# Side-chain replacements in a minibinder against a PTS EIIB domain

The target was the PTS EIIB type-2 domain-containing protein from the Terrabacteria group, or possibly one domain of it.

Target sequence: MLNIVTVCGMGFGTSLMLAMQVRDIMSENGIDAKVDPVDLGSFKTMPADMVVAPRDMENQVTEGPAKVVVLIDNLVDKDEVSSKVLEAVKPLL

Starting binder sequence: SDDEAIEIIDEMIDEIVKKAEAIKNGEDSDEIIEKYLSLIKKVGFERFQQGFIVDDEKLDRKYKELSEEEREALELVMSIIFKRAN

Computed backbone of the complex, before any changes:
């Protein structure tokens, strides 16, 4: 089971929304994953297989403990989120 | 509108929180899910999602005030709503 986290810098609403999107994408593709929205402080101490975050968080998340980093430019664009997450998950399967 | 999406999100969270113990104990949440899927269909799923981004700081404060049981209930119901609305 993969351990995926979502992170947002300014508030929890974006992280929560992104987590719900990623959960749906994993479910649609039959990938067994635990997806949790987390704050940036908690993220820095939490090992995860993948982090999904907005582009403006790039510096904070690329130096963190996640094995794979996915950066999203348009957070409500399911095609972008799905394509990036599904491509990034391949080496973890 | 963005204002409509924000209202739907706020009402949805409040209603789920009120019933959190029942939902956590496996009681049926279909009425909440059906009601909010109908409202989301009217405003549009993309605009509904945008509401979380626009109201981000208010949602952060609201979420931090929830108990673990309330958070679990909220995430459970929202996962179903996102799956069915998408």
């Amino acid at each position: 089971m993969l351990n995926i986290v979502t992170v947002c810098g300014m508030g929890f609403g974006t992280s929560l929304m992104l987590a719900m999107q990623v959960r749906d994408i994993m479910s649609e593709n039959g990938i067994d994953a635990k997806v949790d929205p987390v704050d940036l402080g908690s993220f820095k101490t939490m090992p995860a297989d993948m982090v999904v975050a907005p582009r403006d968080m790039e510096n904070q998340v690329t130096e963190g403990p996640a094995k794979v980093v996915v950066l999203i430019d348009n957070l409500v664009d399911k095609d972008e989120v799905s394509s990036k997450v599904l491509e990034a998950v391949k080496p973890l399967l | 509108s963005d204002d409509e999406a924000i209202e739907i999100i706020d009402e949805m969270i409040d209603e789920i929180v009120k019933k959190a113990e029942a939902i956590k104990n496996g009681e049926d949440s279909d009425e909440i899910i059906e009601k909010y899927l109908s409202l989301i269909k009217k405003v549009g799923f993309e605009r509904f999602q945008q509401g979380f981004i626009v109201d981000d700081e208010k949602l952060d404060r609201k979420y931090k005030e929830l108990s673990e049981e309330e958070r679990e209930a909220l995430e459970l119901v929202m996962s179903i709503i996102f799956k069915r609305a998408n």

However plausible they look, the structures and binding effects described here were computed, not measured.

## Helix 4 and the C-terminus

The first mutant changed binder Glu68 to Ser, and predicted binding was unchanged. Neither side chain made lasting contact with the target from this spot on helix 4, so the lost charge probably mattered little. The starting design remained the template, meaning the best design so far, from which each mutant was made and against which it was judged.

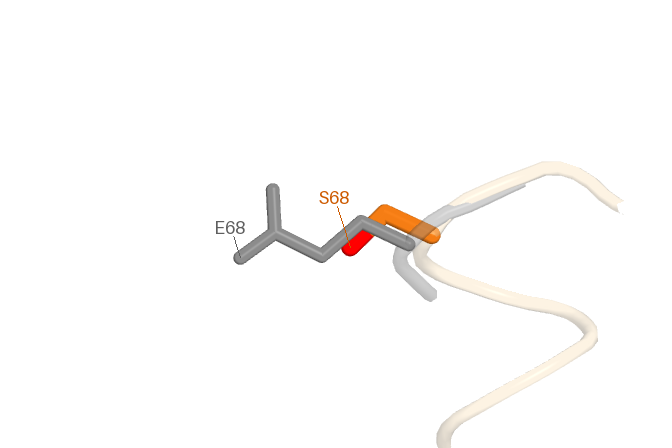
Glu68 to Ser, with the old side chain in gray and the new in orange; target residues, blue in close-ups, are too distant to appear here. Throughout, dashed lines are the polar contacts of just the one model drawn; the text counts only contacts that most of the models share.

Changing Asn86 to Leu reduced predicted binding. The binder's terminal asparagine had hydrogen-bonded to target Asp24 and rested against target Lys78. A leucine side chain cannot form hydrogen bonds, which may be why this mutant could not be placed reliably on the target.

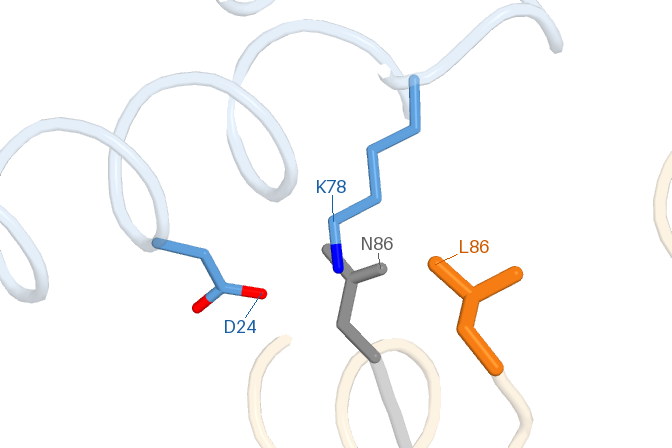
Asn86 to Leu, beside target Asp24 and Lys78.

The Phe82 to Met mutant ranked lower than the template. The ring on helix 4 had lain against target Met17 and Met20, and without it the binding mode became uncertain. Methionines often pack well on aromatic faces, and a flexible chain was probably a poor substitute for that flat surface.

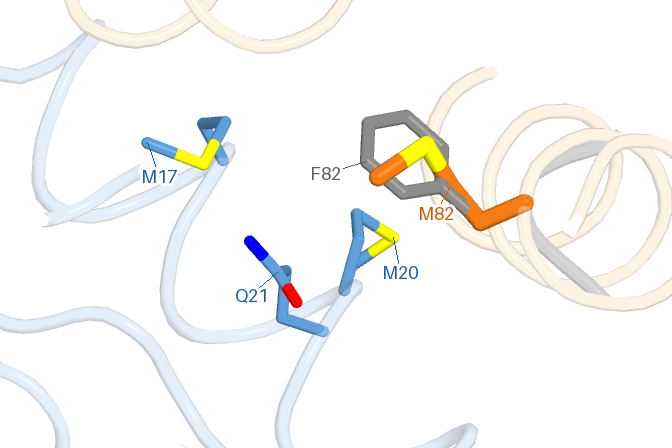
Phe82 to Met, overlaid on the template's pose, with target Met17, Met20 and Gln21.

## Around target Met17 and Met20

Gln49 to Asn, combined with Asn86 to Asp, had a negative predicted effect. On binder helix 3, Gln49 had touched target Met17 and Val76 and hydrogen-bonded to target Gln21. The shorter asparagine may have fallen short of these partners, while Asp86 would have brought a negative charge toward target Asp24. No dependable complex emerged, and either replacement could have been responsible.

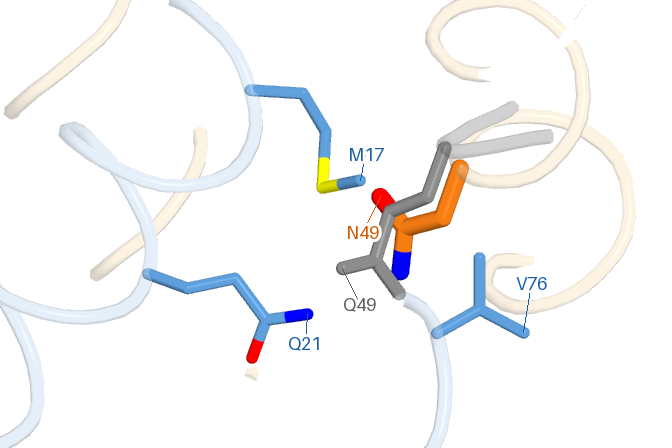
Gln49 to Asn, superimposed on the template's pose, with target Met17, Gln21 and Val76.

With Gln49 to Leu and Ala73 to Val, predicted binding improved. Leu49 gave up the hydrogen bond to target Gln21 but kept the contacts with target Met17 and Val76, nonpolar neighbors that plausibly suited it better. Position 73 on helix 4 had no persistent target contact before or after, and binder Lys83 newly touched target Asp24. This mutant alone could not apportion the credit, and both replacements entered the template.

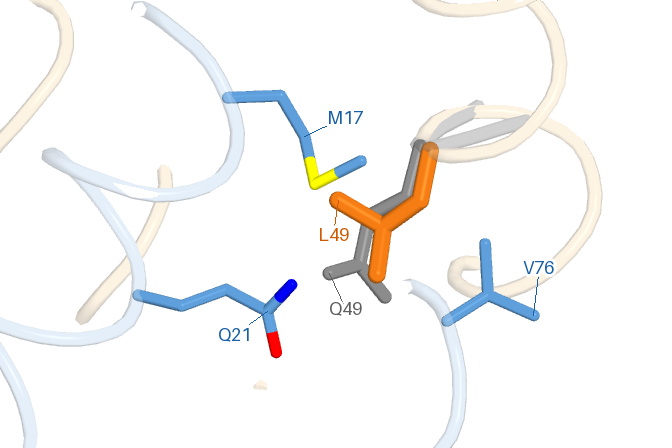
Gln49 to Leu, among target Met17, Gln21 and Val76.

Met78 to Arg was expected to give a much weaker binder. This helix 4 methionine had nestled against target Leu16 and Met20, whereas the mutant had no well-defined placement. The likely cause was the cost of pushing a charged group, normally surrounded by water, into a hydrophobic patch.

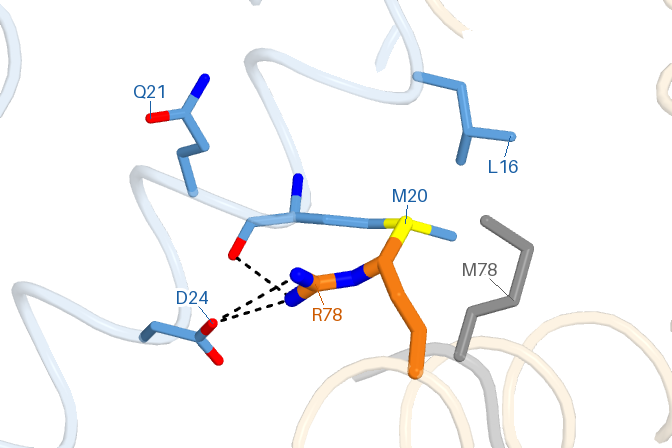
Met78 to Arg, with target Leu16, Met20, Gln21 and Asp24.

Enlarging Phe52 to Trp on helix 3 reduced predicted binding. Tryptophan kept the contacts with target Gly13 and Met17 and also reached target Leu16, so the contacts did not explain the loss. The larger ring may have fitted awkwardly so near the target's backbone. Touching more residues did not guarantee a better design.

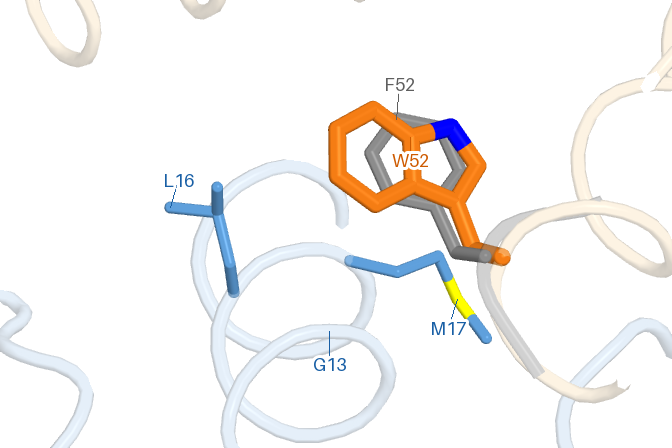
Phe52 to Trp, facing target Gly13, Leu16 and Met17.

A mutant carrying Phe52 to Val, Asp60 to Tyr and Ser79 to Tyr ranked far lower. Valine removed the ring that had covered target Gly13 and Met17. The bulky tyrosines displaced two small hydrogen-bonding residues: Asp60 had bonded to the backbone of target Phe12, and Ser79 to target Arg23. The complex could not be modelled convincingly, and no single replacement could be blamed.

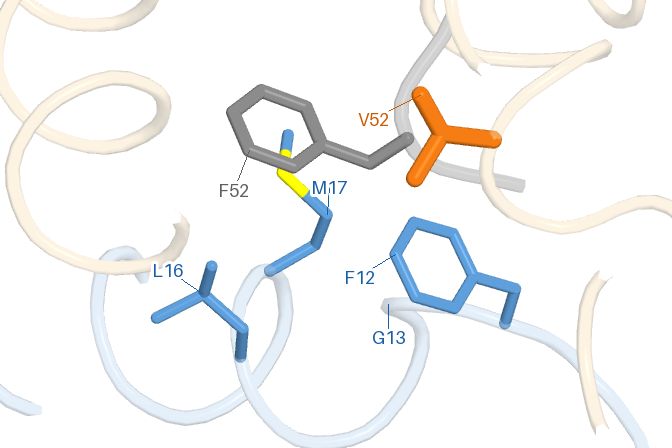
Phe52 to Val, with target Phe12, Gly13, Leu16 and Met17.

The predicted effect of Leu49 to Met together with Phe82 to Met was strongly negative. Both original residues had pressed on target Met17, and the mutant's position on the target was unresolved. Met82 had already been unfavorable alone, and a second flexible chain may have loosened the same patch further.

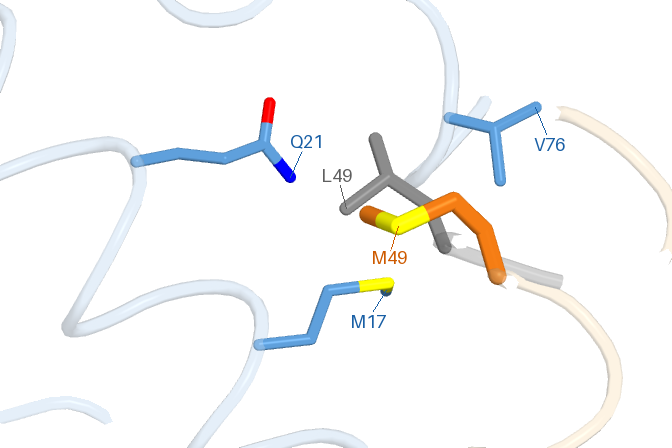
Leu49 to Met, near target Met17, Gln21 and Val76.

Predicted binding also fell sharply with Phe52 to Met and Glu75 to Met. The first removed the ring over target Gly13 and Met17. The second removed a helix 4 glutamate that had touched target Met20 and Pro37 and formed a salt bridge with target Arg23, though close to the like charge of target Asp36. With no trustworthy bound structure and two changes at once, the cause stayed open.

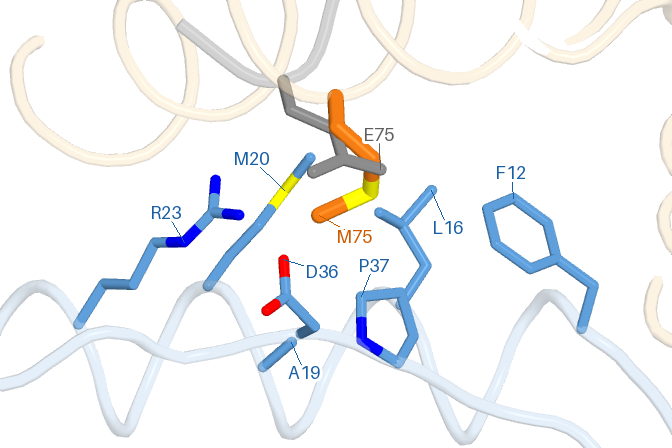
Glu75 to Met, with target Phe12, Leu16, Ala19, Met20, Arg23, Asp36 and Pro37.

Reverting Leu49 to Gln, with Val73 left in place, gave a lower-ranking mutant. Glutamine still touched target Met17 but lost target Val76 and did not recover its hydrogen bond to target Gln21. Binder Asp60 also lost its bond to the target Phe12 backbone. By isolating position 49, this reversal supported leucine as a source of the earlier gain.

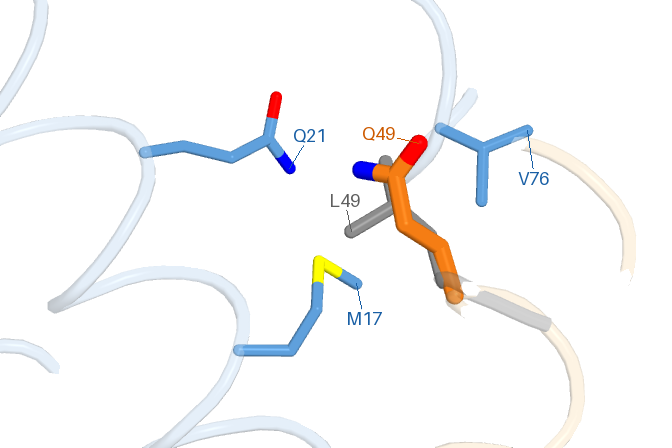
Leu49 to Gln, alongside target Met17, Gln21 and Val76.

The Phe82 to Trp mutant was expected to be a weaker binder. Phenylalanine had fitted against target Met17 and Met20, but tryptophan left the docking in doubt. Since methionine had also lost here, the site seemed to favor the size and shape of a phenyl ring over hydrophobicity in general.

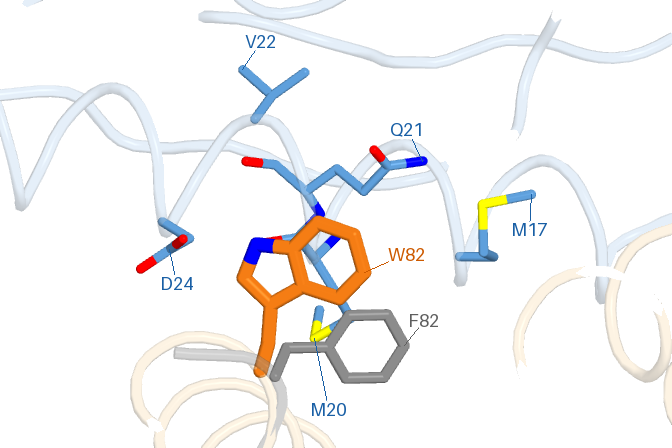
Phe82 to Trp, laid onto the template's pose, with target Met17, Met20, Gln21, Val22 and Asp24.

## From target Arg23 across to Val76

Glu75 to His improved predicted binding and was carried into the template. Histidine kept the contacts with target Met20 and Pro37 and leaned against target Arg23 without the salt bridge. Being mostly neutral, it plausibly gained by relieving repulsion from target Asp36. Elsewhere, binder Lys64 gained packing against target Phe12 while binder Asp60 lost it, and binder Phe82 reached target Gln21.

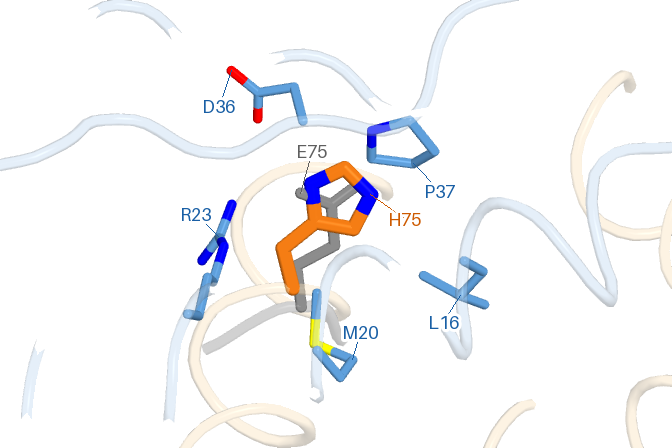
Glu75 to His, with target Leu16, Met20, Arg23, Asp36 and Pro37.

Gln50 to Met on helix 3 had an essentially neutral predicted effect. Glutamine had only grazed target Val76, and methionine made fuller contact with it. That extra packing was apparently worth little by itself, and the template stayed as it was.

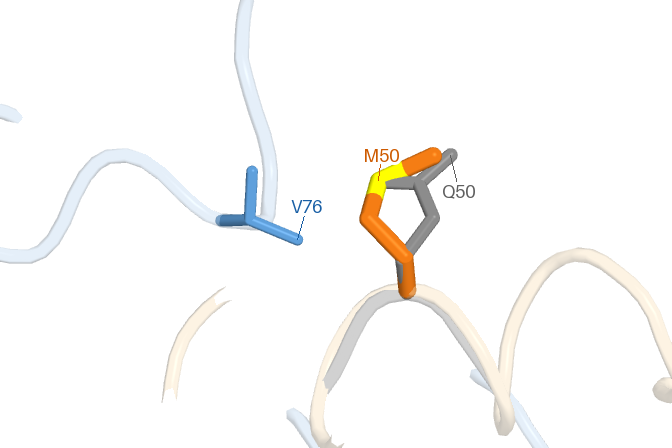
Gln50 to Met, next to target Val76.

Combining Leu49 to Arg, Leu59 to Ala and Asn86 to Arg greatly reduced predicted binding. No credible bound arrangement was found, and each replacement had a possible cost. Arg49 put charge where leucine had met target Met17 and Val76, and Ala59 shortened a helix 3 side chain that had covered target Gly13. Arg86 replaced a hydrogen-bond partner of target Asp24 and Lys78 with a group that could repel the lysine.

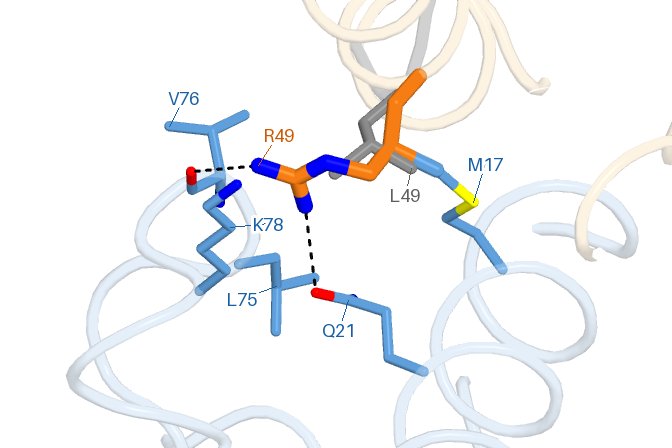
Leu49 to Arg, with target Met17, Gln21, Leu75, Val76 and Lys78.

The Leu76 to Glu mutant ranked higher and became the template. On binder helix 4, leucine had merely brushed target Arg23, whereas glutamate formed a salt bridge with it. This probably helped by giving the arginine an acidic partner without the close approach to target Asp36 seen from position 75. Binder Asn86 meanwhile lost its packing against target Lys78.

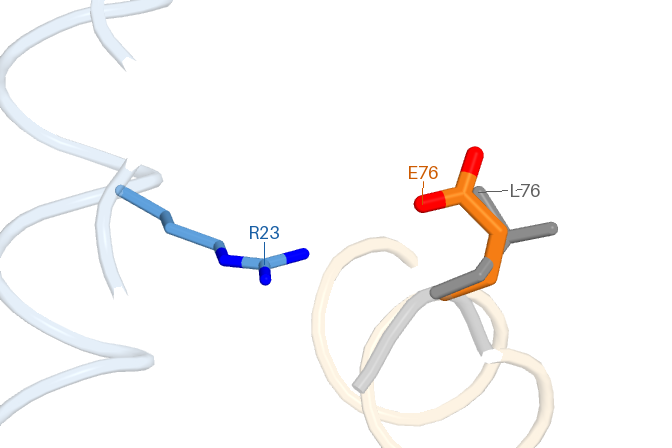
Leu76 to Glu, opposite target Arg23.

Predicted binding was about unchanged when Leu39 to Lys accompanied the reversal of Glu76 to Leu. Target Arg23 lost both the salt bridge and its hydrogen bond from binder Ser79, while binder Leu49 gained contact with target Gln21. Position 39 on helix 2 did not engage the target in either form. Lys39 may have compensated indirectly, or the salt bridge mattered less than it had seemed. The template kept Leu39 and Glu76.

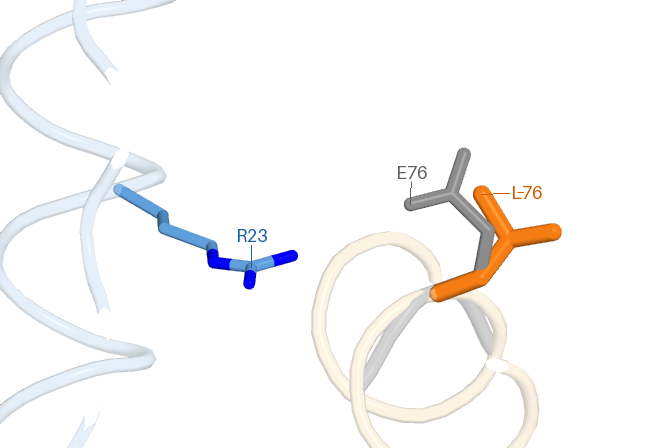
Glu76 to Leu, beside target Arg23.

Together, Leu39 to Lys, Gln50 to Met and Met78 to Leu had a positive predicted effect, and all three joined the template. Lys39 stayed out of the interface, Met50 touched target Val76 as glutamine had, and Leu78 kept the contacts with target Leu16 and Met20. Binder Ile53 newly reached target Met10. Leucine, nonpolar like methionine but less flexible, may have suited position 78, but it was never tested alone.

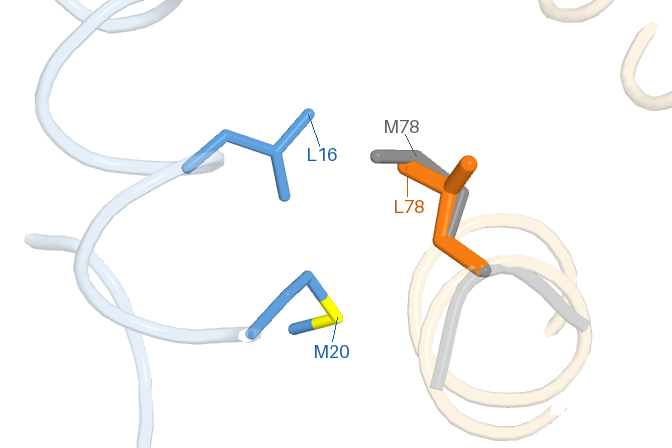
Met78 to Leu, against target Leu16 and Met20.

A mutant with Lys19 to Asn, Ile33 to Leu and His75 to Glu ranked far lower. Positions 19 and 33, on helices 1 and 2, had no stable target contacts before or after. Glu75 regained its salt bridge with target Arg23 but again sat near target Asp36. Among other shifts, binder Ile53 and Asp56 lost contact with target Met10, and the hydrogen bond to the target Phe12 backbone passed from binder Asp60 to Asp56. Renewed repulsion fitted the earlier result at position 75, although the other replacements could have disturbed the binder's fold.

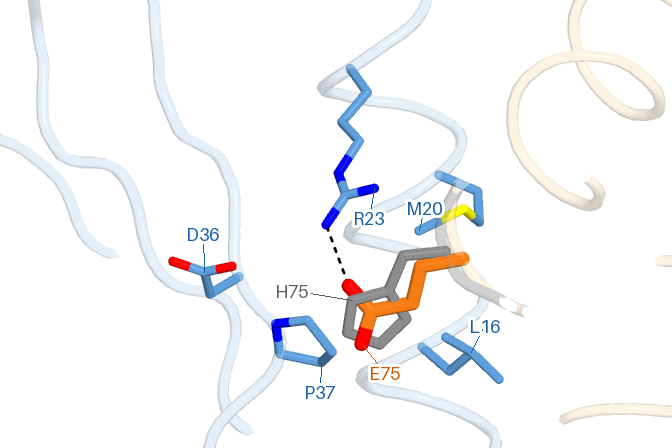
His75 to Glu, with target Leu16, Met20, Arg23, Asp36 and Pro37.

## The whole interface

The best design carried Leu39 to Lys, Gln49 to Leu, Gln50 to Met, Ala73 to Val, Glu75 to His, Leu76 to Glu and Met78 to Leu. It ranked far higher than the start, and its interface was predicted with confidence.

Final binder sequence: SDDEAIEIIDEMIDEIVKKAEAIKNGEDSDEIIEKYLSKIKKVGFERFLMGFIVDDEKLDRKYKELSEEEREVLHEVLSIIFKRAN

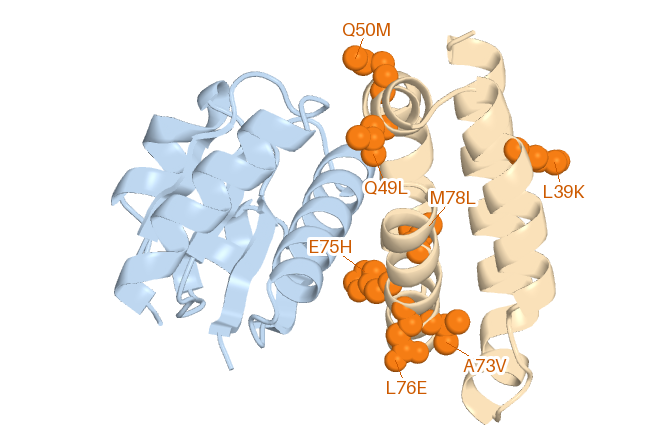
The final complex, with the target in pale blue, the binder in pale orange and side chains that differ from the start as orange spheres.

The predictions favored a close-fitting nonpolar face on binder helices 3 and 4, covering target Leu16, Met17, Met20 and Val76. Leucine was the best residue tried at binder position 49, and phenylalanine at 52 and 82. Position 78 accepted methionine or leucine. Binder Ile53 and Tyr63 extended this face but were never varied.

Around that core, the predictions favored His75 over glutamate near target Asp36, and Asn86 as a hydrogen-bond partner for target Asp24 and Lys78. Support for an acid at binder position 76 was weaker, since its salt bridge was not among the final design's contacts. Binder Asp56 and Asp60 hydrogen-bonded to the target backbone from Gly11 to Thr14 and looked worth keeping, although neither was tested alone.

The changes to avoid, by these predictions, were charge in the hydrophobic patch, tryptophan in place of either phenylalanine, methionine at 82, leucine at 86 and a return to glutamate at 75, even with the salt bridge it offered.